# Reading the interface between a nanobody and a sigma24 family protein

The target was a DNA-directed RNA polymerase specialized sigma24 family protein from Leucobacter aridicollis. Its site was a mostly helical surface, with a hydrophobic patch bordered by charged side chains and loops.

Target sequence: MVLVPRAADGDEDALRALIVQHAPTMRALARRLMATDCEVDRVVRQAFMIVLTSLDGGEDDARGLKMKLLQHTCRESLARNSYLDVLKRREDGYRYNECS

Starting nanobody (VHH), 126 residues: DVQLVESGGGLVQAGGSLRLSCAASGFTVSSSNMYWGRQAPGKGREWVSGIRGVAGSRAYASSVKGRFTISRDNAKNTLYLQMNNLKPEDTALYYCVKREVYDSGEELFLKIINYWGQGTQVTVSS

All structures and outcomes here were computed rather than measured. Numbering is sequential along each chain and follows no antibody scheme. Every edit was made in the binder, on the running best, which at first was the starting nanobody.

## CDR3 and its CDR1 neighbour

Judged against the running best, Asn33Thr + Asn114Arg was predicted to diminish binding. Asn33 in CDR1 had rested on target Thr53, and Asn114 in CDR3 had hydrogen-bonded to the backbone of target Ala8. The variant could not be placed reliably. A long arginine may have fitted poorly where a small amide met the backbone, though either edit could have been responsible.

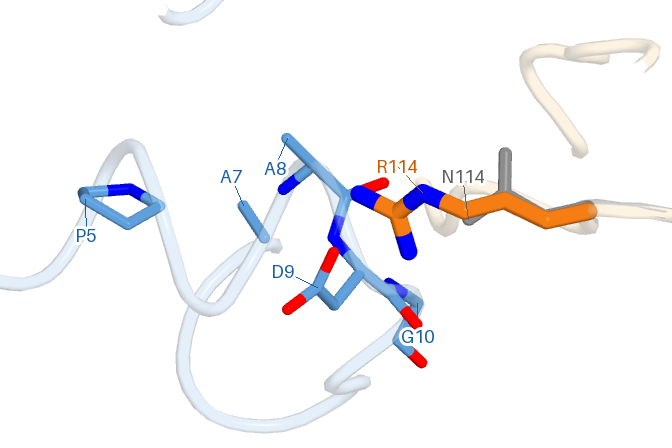
Asn114Arg overlaid on the earlier pose near target Ala8 and Asp9, with the old side chain gray, the new one orange and target residues blue. Only one of the repeated predictions is pictured each time, with dashes for its possible hydrogen bonds; the text goes by what most predictions agree on, which may be fewer bonds.

For Glu106Trp + Ile112Gln, predicted binding was far lower. In CDR3, Glu106 had hydrogen-bonded to target Arg45 through its own backbone, while Ile112 lay against target Ala8 and Leu15. No trustworthy complex emerged. Putting a polar amide on that nonpolar surface was a plausible cost, as was the tryptophan's bulk.

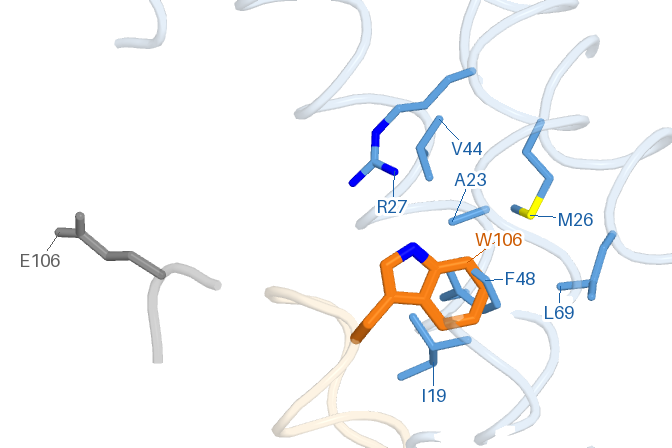
Glu106Trp overlaid on the earlier pose, with target Ile19, Ala23, Val44 and Phe48.

With Asp103Glu, binding was expected to be comparable, and the edit was not kept. This CDR3 aspartate had formed a salt bridge with target Arg45. Glutamate, one carbon longer, still touched that arginine but lost the bridge, and binder Leu108 slipped off target Ile19. Apparently neither lost contact was essential.

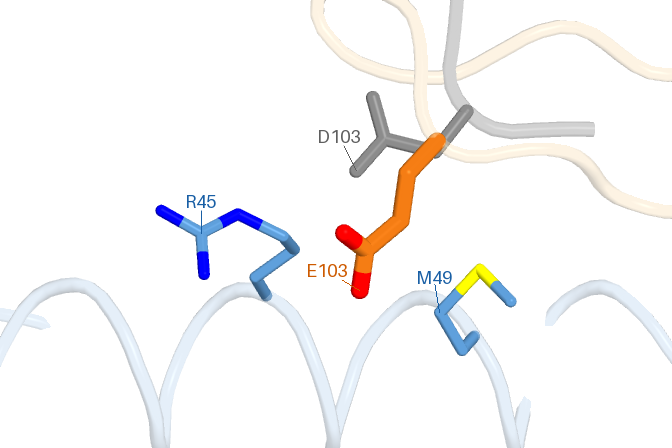
Asp103Glu beside target Arg45 and Met49.

In the computational screen, Asp103Asn + Ile112Thr was predicted to weaken binding greatly. The pair removed the charge facing target Arg45 and put a smaller, more polar residue beside target Ala8 and Leu15, leaving the binding mode uncertain. Since the previous design had tolerated losing the salt bridge, threonine was the likelier culprit.

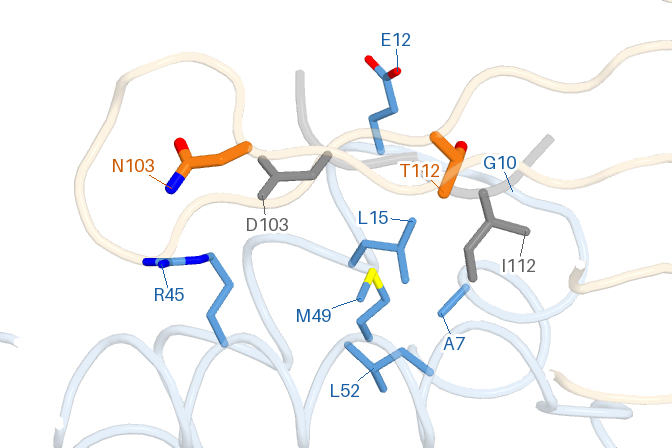
Asp103Asn + Ile112Thr, with target Leu15, Arg45, Met49 and Leu52.

Compared with the running best, Arg99Lys conferred essentially no change in predicted binding and was not adopted. Arg99 in CDR3 had hydrogen-bonded to the backbone of target Ala8 and Leu55. Lysine kept those bonds while its packing shifted from target Ala8 to Thr53, suggesting that another flexible donor could do the same job.

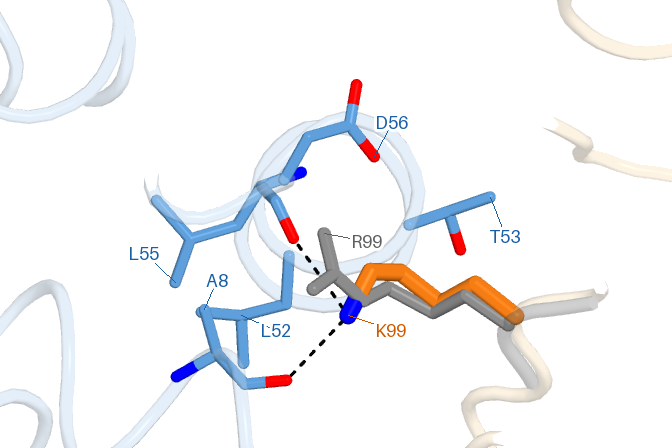
Arg99Lys among target Ala8, Thr53 and Leu55.

For Asn33Asp + Arg99Tyr, modelled binding was much lower. The edits put a negative charge where the binder had met target Thr53, and a rigid phenol where arginine had reached the target backbone. There was no dependable structure to inspect, but tyrosine may have been unable to aim its hydroxyl at the same carbonyls.

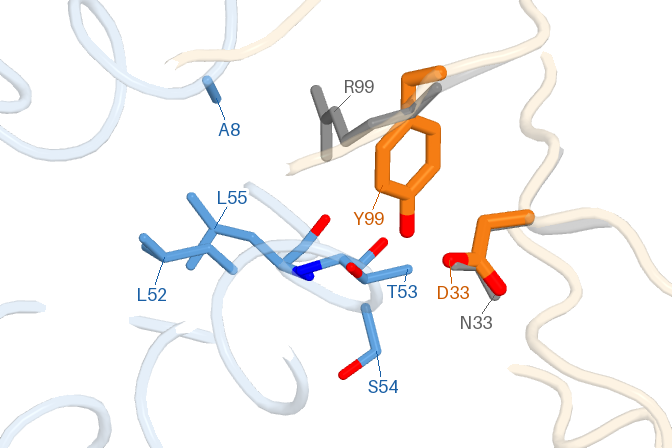
Asn33Asp + Arg99Tyr overlaid on the earlier pose, near target Ala8, Thr53 and Leu55.

## The rim and the backbone contacts

With Glu107Asp, binding was predicted to be better, and this design became the running best. The CDR3 glutamate had only grazed target Arg45, and aspartate made no lasting contact, so direct interactions did not explain the gain. Nearby, binder Asp103 picked up target Met49 and binder Leu108 reached target Val44. The shorter side chain perhaps let the loop settle more closely.

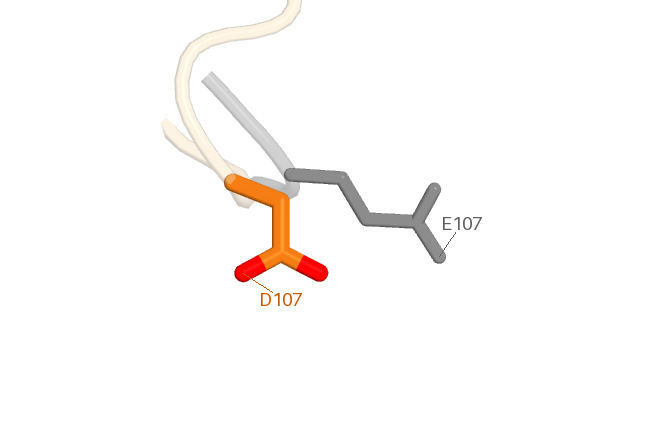
Glu107Asp, with no target residue near enough to be drawn.

In the screen, Arg52Pro + Asn114Ser was predicted to weaken binding sharply. Binder Arg52 in CDR2 had leaned on target Ser54, and binder Asn114 had bonded to the backbone of target Ala8. The variant had no well-defined position on the target. Proline could have distorted CDR2, or serine could have fallen short of the hydrogen bond.

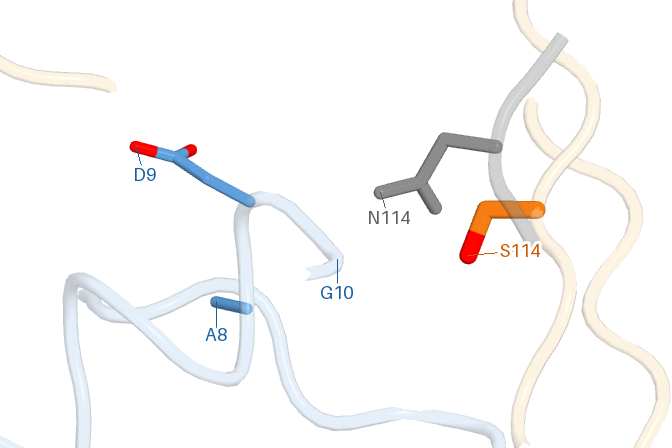
Asn114Ser beside target Ala8, Asp9 and Gly10.

Judged against the running best, Arg99Ser + Gly105Leu conferred greatly diminished binding in the model. Arg99 had bridged the backbone of target Ala8 and Leu55, whereas Gly105, also in CDR3, had merely brushed target Arg45. The new contacts could not be established. Serine was probably too short for that bridge, and replacing glycine may also have restricted the loop.

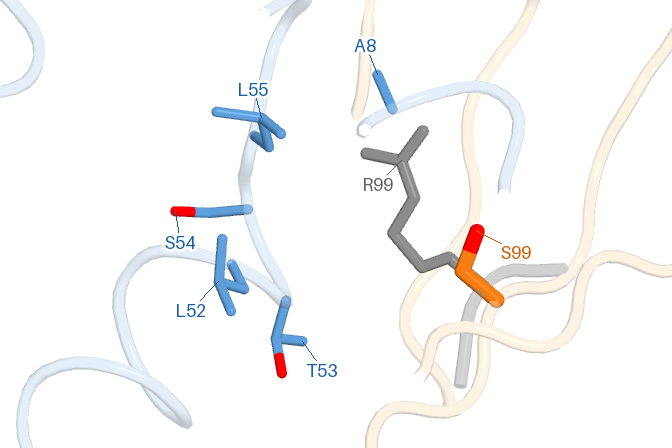
Arg99Ser overlaid on the earlier pose, with target Ala8, Thr53 and Leu55.

For Val101Ile + Asn114Phe, computed binding was far lower. Val101 in CDR3 had nestled among target Met49, Leu52 and Thr53, where an extra carbon might have crowded the fit. Phenylalanine's side chain, meanwhile, could not replace asparagine's hydrogen bond to target Ala8. The complex was poorly determined, and the two effects could not be separated.

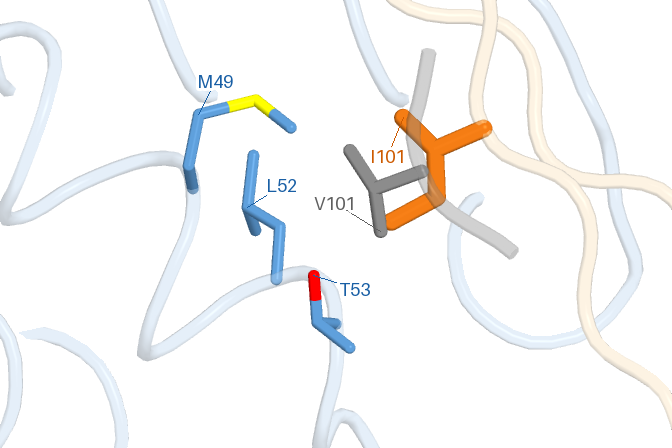
Val101Ile against target Met49, Leu52 and Thr53.

With Leu108Glu + Ile112Trp, binding was expected to be much poorer. In the running best, Leu108 of CDR3 lay on target Ile19, Val44, Arg45 and Phe48, and binder Ile112 on target Leu15 and Leu52. No convincing arrangement was found for the variant. Burying a carboxylate on a mostly oily surface was probably costly despite the nearby arginine, and tryptophan may have been too large.

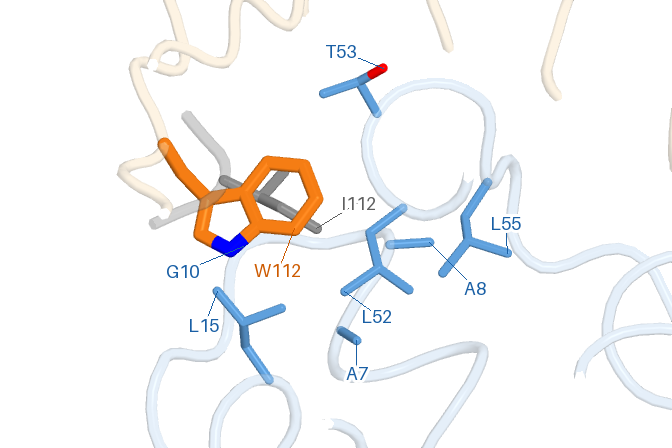
Ile112Trp among target Ala8, Leu15 and Leu52.

In the screen, Asn114Asp was predicted to weaken binding severely. The hydrogen bond to the backbone of target Ala8 dwindled to a glancing touch. Aspartate has nearly asparagine's shape but lacks its donor group, so it likely made a poor partner for a backbone carbonyl. Among other shifts, binder Arg52 moved from target Ser54 to Ile50, and binder Asp103 left target Met49.

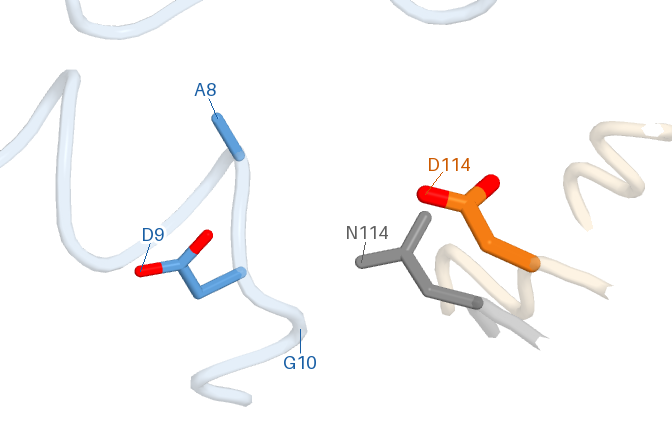
Asn114Asp next to target Ala8, Asp9 and Gly10.

## Around target Leu15 and Leu55

Relative to the running best, Asp103Gly + Ile112Pro was predicted to diminish binding greatly. Binder Asp103 had lain against target Arg45 and Met49, and binder Ile112 against target Leu15 and Leu52. The variant's placement was unreliable. Besides changing those packing surfaces, glycine loosens a backbone and proline constrains it, so CDR3 may have lost its shape.

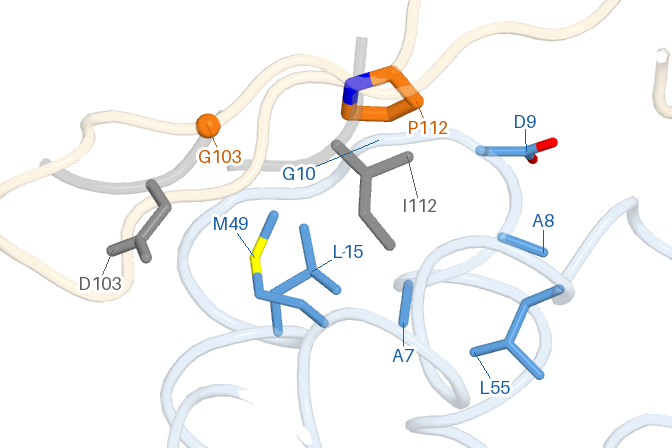
Asp103Gly + Ile112Pro, with target Ala8, Leu15 and Met49.

For Ile112Val, predicted binding was lower. Valine kept target Leu15 and touched target Gly10 but no longer reached target Leu52. Binder Leu110 took up that leucine, yet binder Asp103, Leu108 and Lys111 lost their packing against target Met49, Phe48 and Glu12, respectively. Removing a single carbon seemed to disturb how much of CDR3 sat.

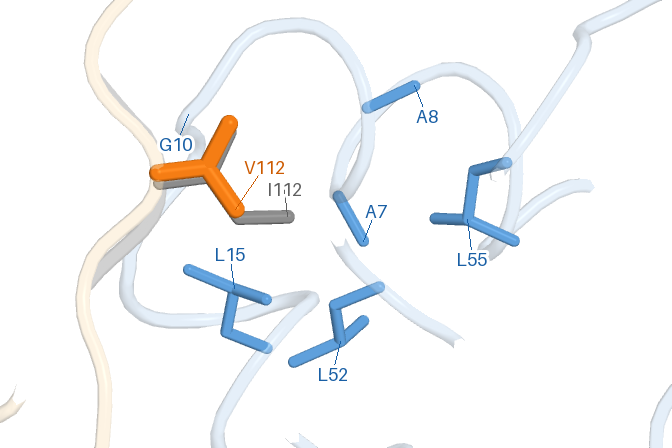
Ile112Val among target Gly10, Leu15 and Leu52.

With Tyr35Lys, binding was expected to be far poorer. This CDR1 tyrosine had made no persistent contact with the target, and the lysine variant gave no credible complex, so contacts did not explain the result. The ring may have supported the binder's own structure in a way that a flexible, charged chain could not.

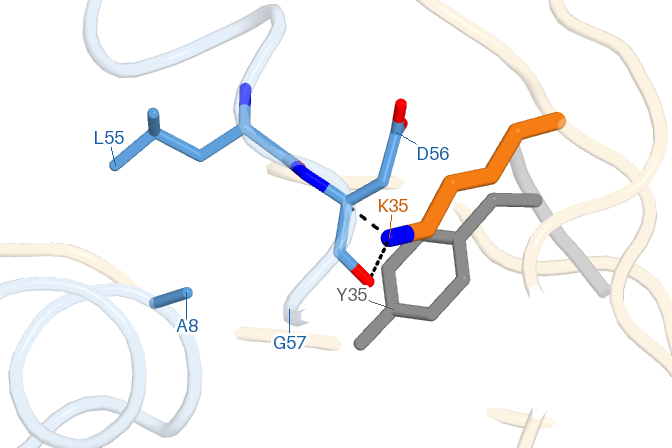
Tyr35Lys near target Leu55, Asp56 and Gly57.

In the screen, Arg99Val was predicted to weaken binding drastically. Arginine had touched target Ala8 and Thr53 and bonded to the backbone of target Ala8 and Leu55. With valine, the binder could not be positioned with confidence. Set beside the tolerated lysine, this single edit suggested that the position needed both reach and a hydrogen-bond donor.

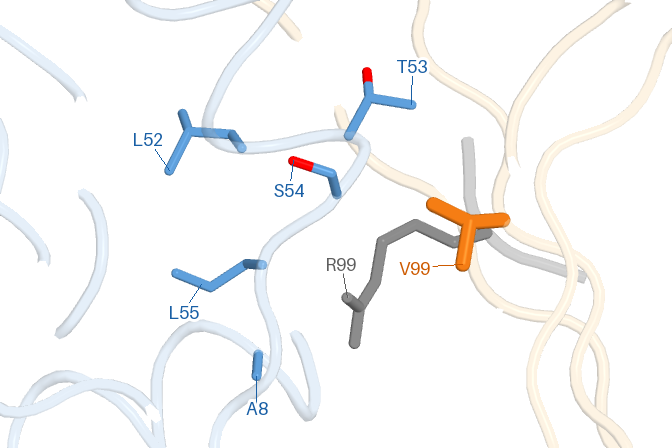
Arg99Val overlaid on the earlier pose, beside target Ala8, Thr53 and Leu55.

## The hydrophobic patch around target Phe48

Judged against the running best, Phe109Asp + Leu110Phe conferred improved predicted binding, and both CDR3 edits were carried forward. Phe109 had only skimmed target Arg16, and aspartate found no stable partner. Binder Leu110 had covered target Ile19, Phe48 and Met49, and phenylalanine extended this to target Arg45 and Leu52. Binder Arg99 also gained a bond to the backbone of target Leu52. The broader ring probably filled the patch better, although neither edit was tested alone.

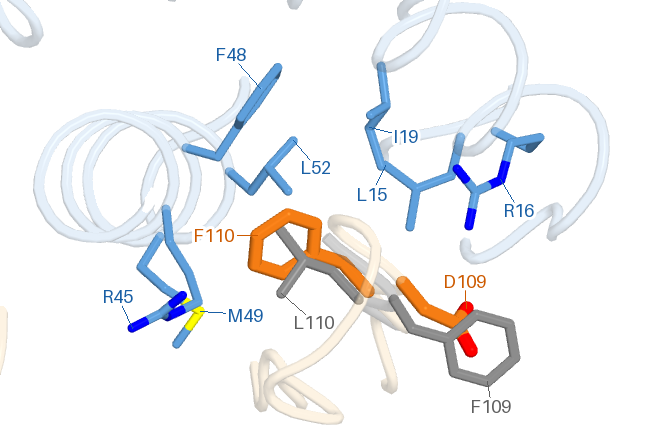
Phe109Asp + Leu110Phe, with target Arg16, Ile19, Phe48, Met49 and Leu52.

For Arg99His + Phe110Tyr, modelled binding was higher, making this the running best. Tyrosine stayed on target Ile19, Phe48, Met49 and Leu52 and added a hydrogen bond to the backbone of target Arg45. Histidine gave up arginine's bonds to the backbone of target Ala8 and Thr53, kept those to Leu52 and Leu55, and lay against target Thr53 and Asp56.

Elsewhere, binder Asn33 bonded to the backbone of target Thr53, and binder Tyr35 and Trp47 reached target Asp56 and Gly57, respectively, while binder Arg52 and Ile112 lost some packing. The gain could have come from the new hydroxyl, from compact histidine letting the target loop approach, or from both.

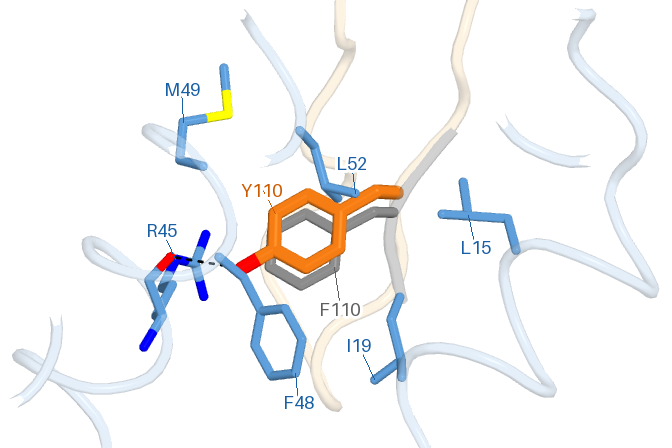
Phe110Tyr among target Ile19, Arg45, Phe48, Met49 and Leu52.

With Tyr110Trp, binding was expected to be far poorer, so tyrosine stayed. Tryptophan touched target Ile19, Arg45, Phe48 and Leu52, but lost target Met49 and the bond to the Arg45 backbone. Binder His99 and Leu108 came away from target Asp56 and Val44, respectively, and a new backbone hydrogen bond from binder Asp107 to target Arg45 did not compensate. The indole was probably too bulky for a space that suited a single ring.

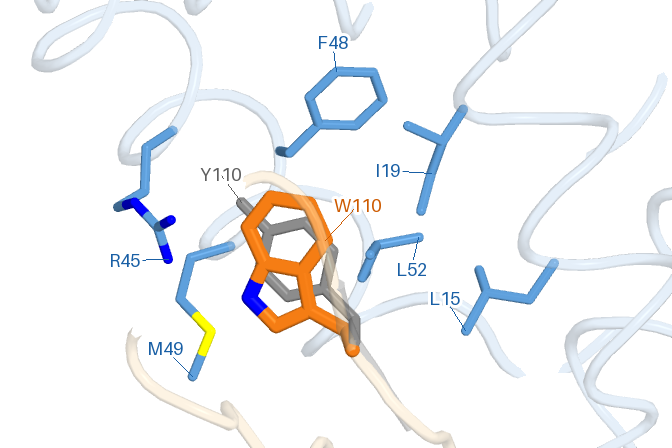
Tyr110Trp among target Ile19, Arg45, Phe48, Met49 and Leu52.

## What this target wants from a binder

The overall best design carried Arg99His + Glu107Asp + Phe109Asp + Leu110Tyr. It was predicted to bind far better than the start, with moderate confidence in the modelled interface.

Final sequence: DVQLVESGGGLVQAGGSLRLSCAASGFTVSSSNMYWGRQAPGKGREWVSGIRGVAGSRAYASSVKGRFTISRDNAKNTLYLQMNNLKPEDTALYYCVKHEVYDSGEDLDYKIINYWGQGTQVTVSS

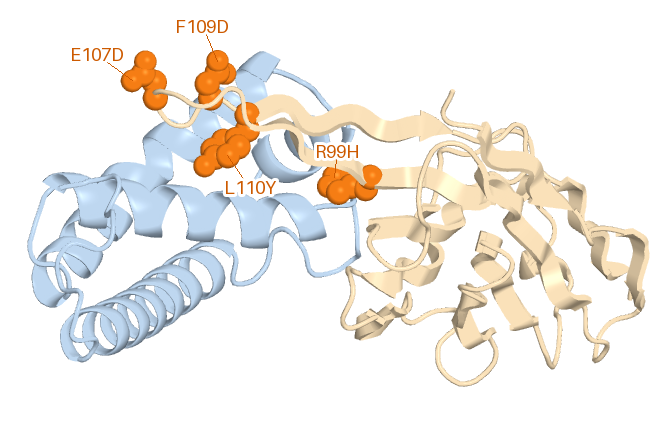
The whole final complex, with the target pale blue, the binder pale orange and side chains that differ from the start as orange spheres.

The predictions favored a CDR3 that laid closely fitting, largely hydrophobic side chains on the target's helices: Val101, Leu108, Ile112 and a single aromatic ring at 110, where tyrosine also bonded to the target backbone. They also favored well-placed hydrogen-bond donors, with asparagine at binder position 114 and arginine, lysine or histidine at 99, the last tested only alongside Tyr110. Aspartate was preferred to glutamate at 107, apparently for indirect reasons.

Around that core in the final model, binder Asp103, Lys111, Arg52 and framework Arg45 formed salt bridges with target Arg45, Glu12, Asp56 and Asp9, respectively. Binder Tyr35, Trp47 and Ser62 met the target loop from Asp56 to Glu59. Most of these outer positions were never tested individually.

On the evidence of single edits, the predictions favored avoiding lysine at binder position 35, valine at 99 or 112, tryptophan at 110 and aspartate at 114. Paired edits argued more tentatively against a charge at 108 and against polar, oversized or proline replacements at 112.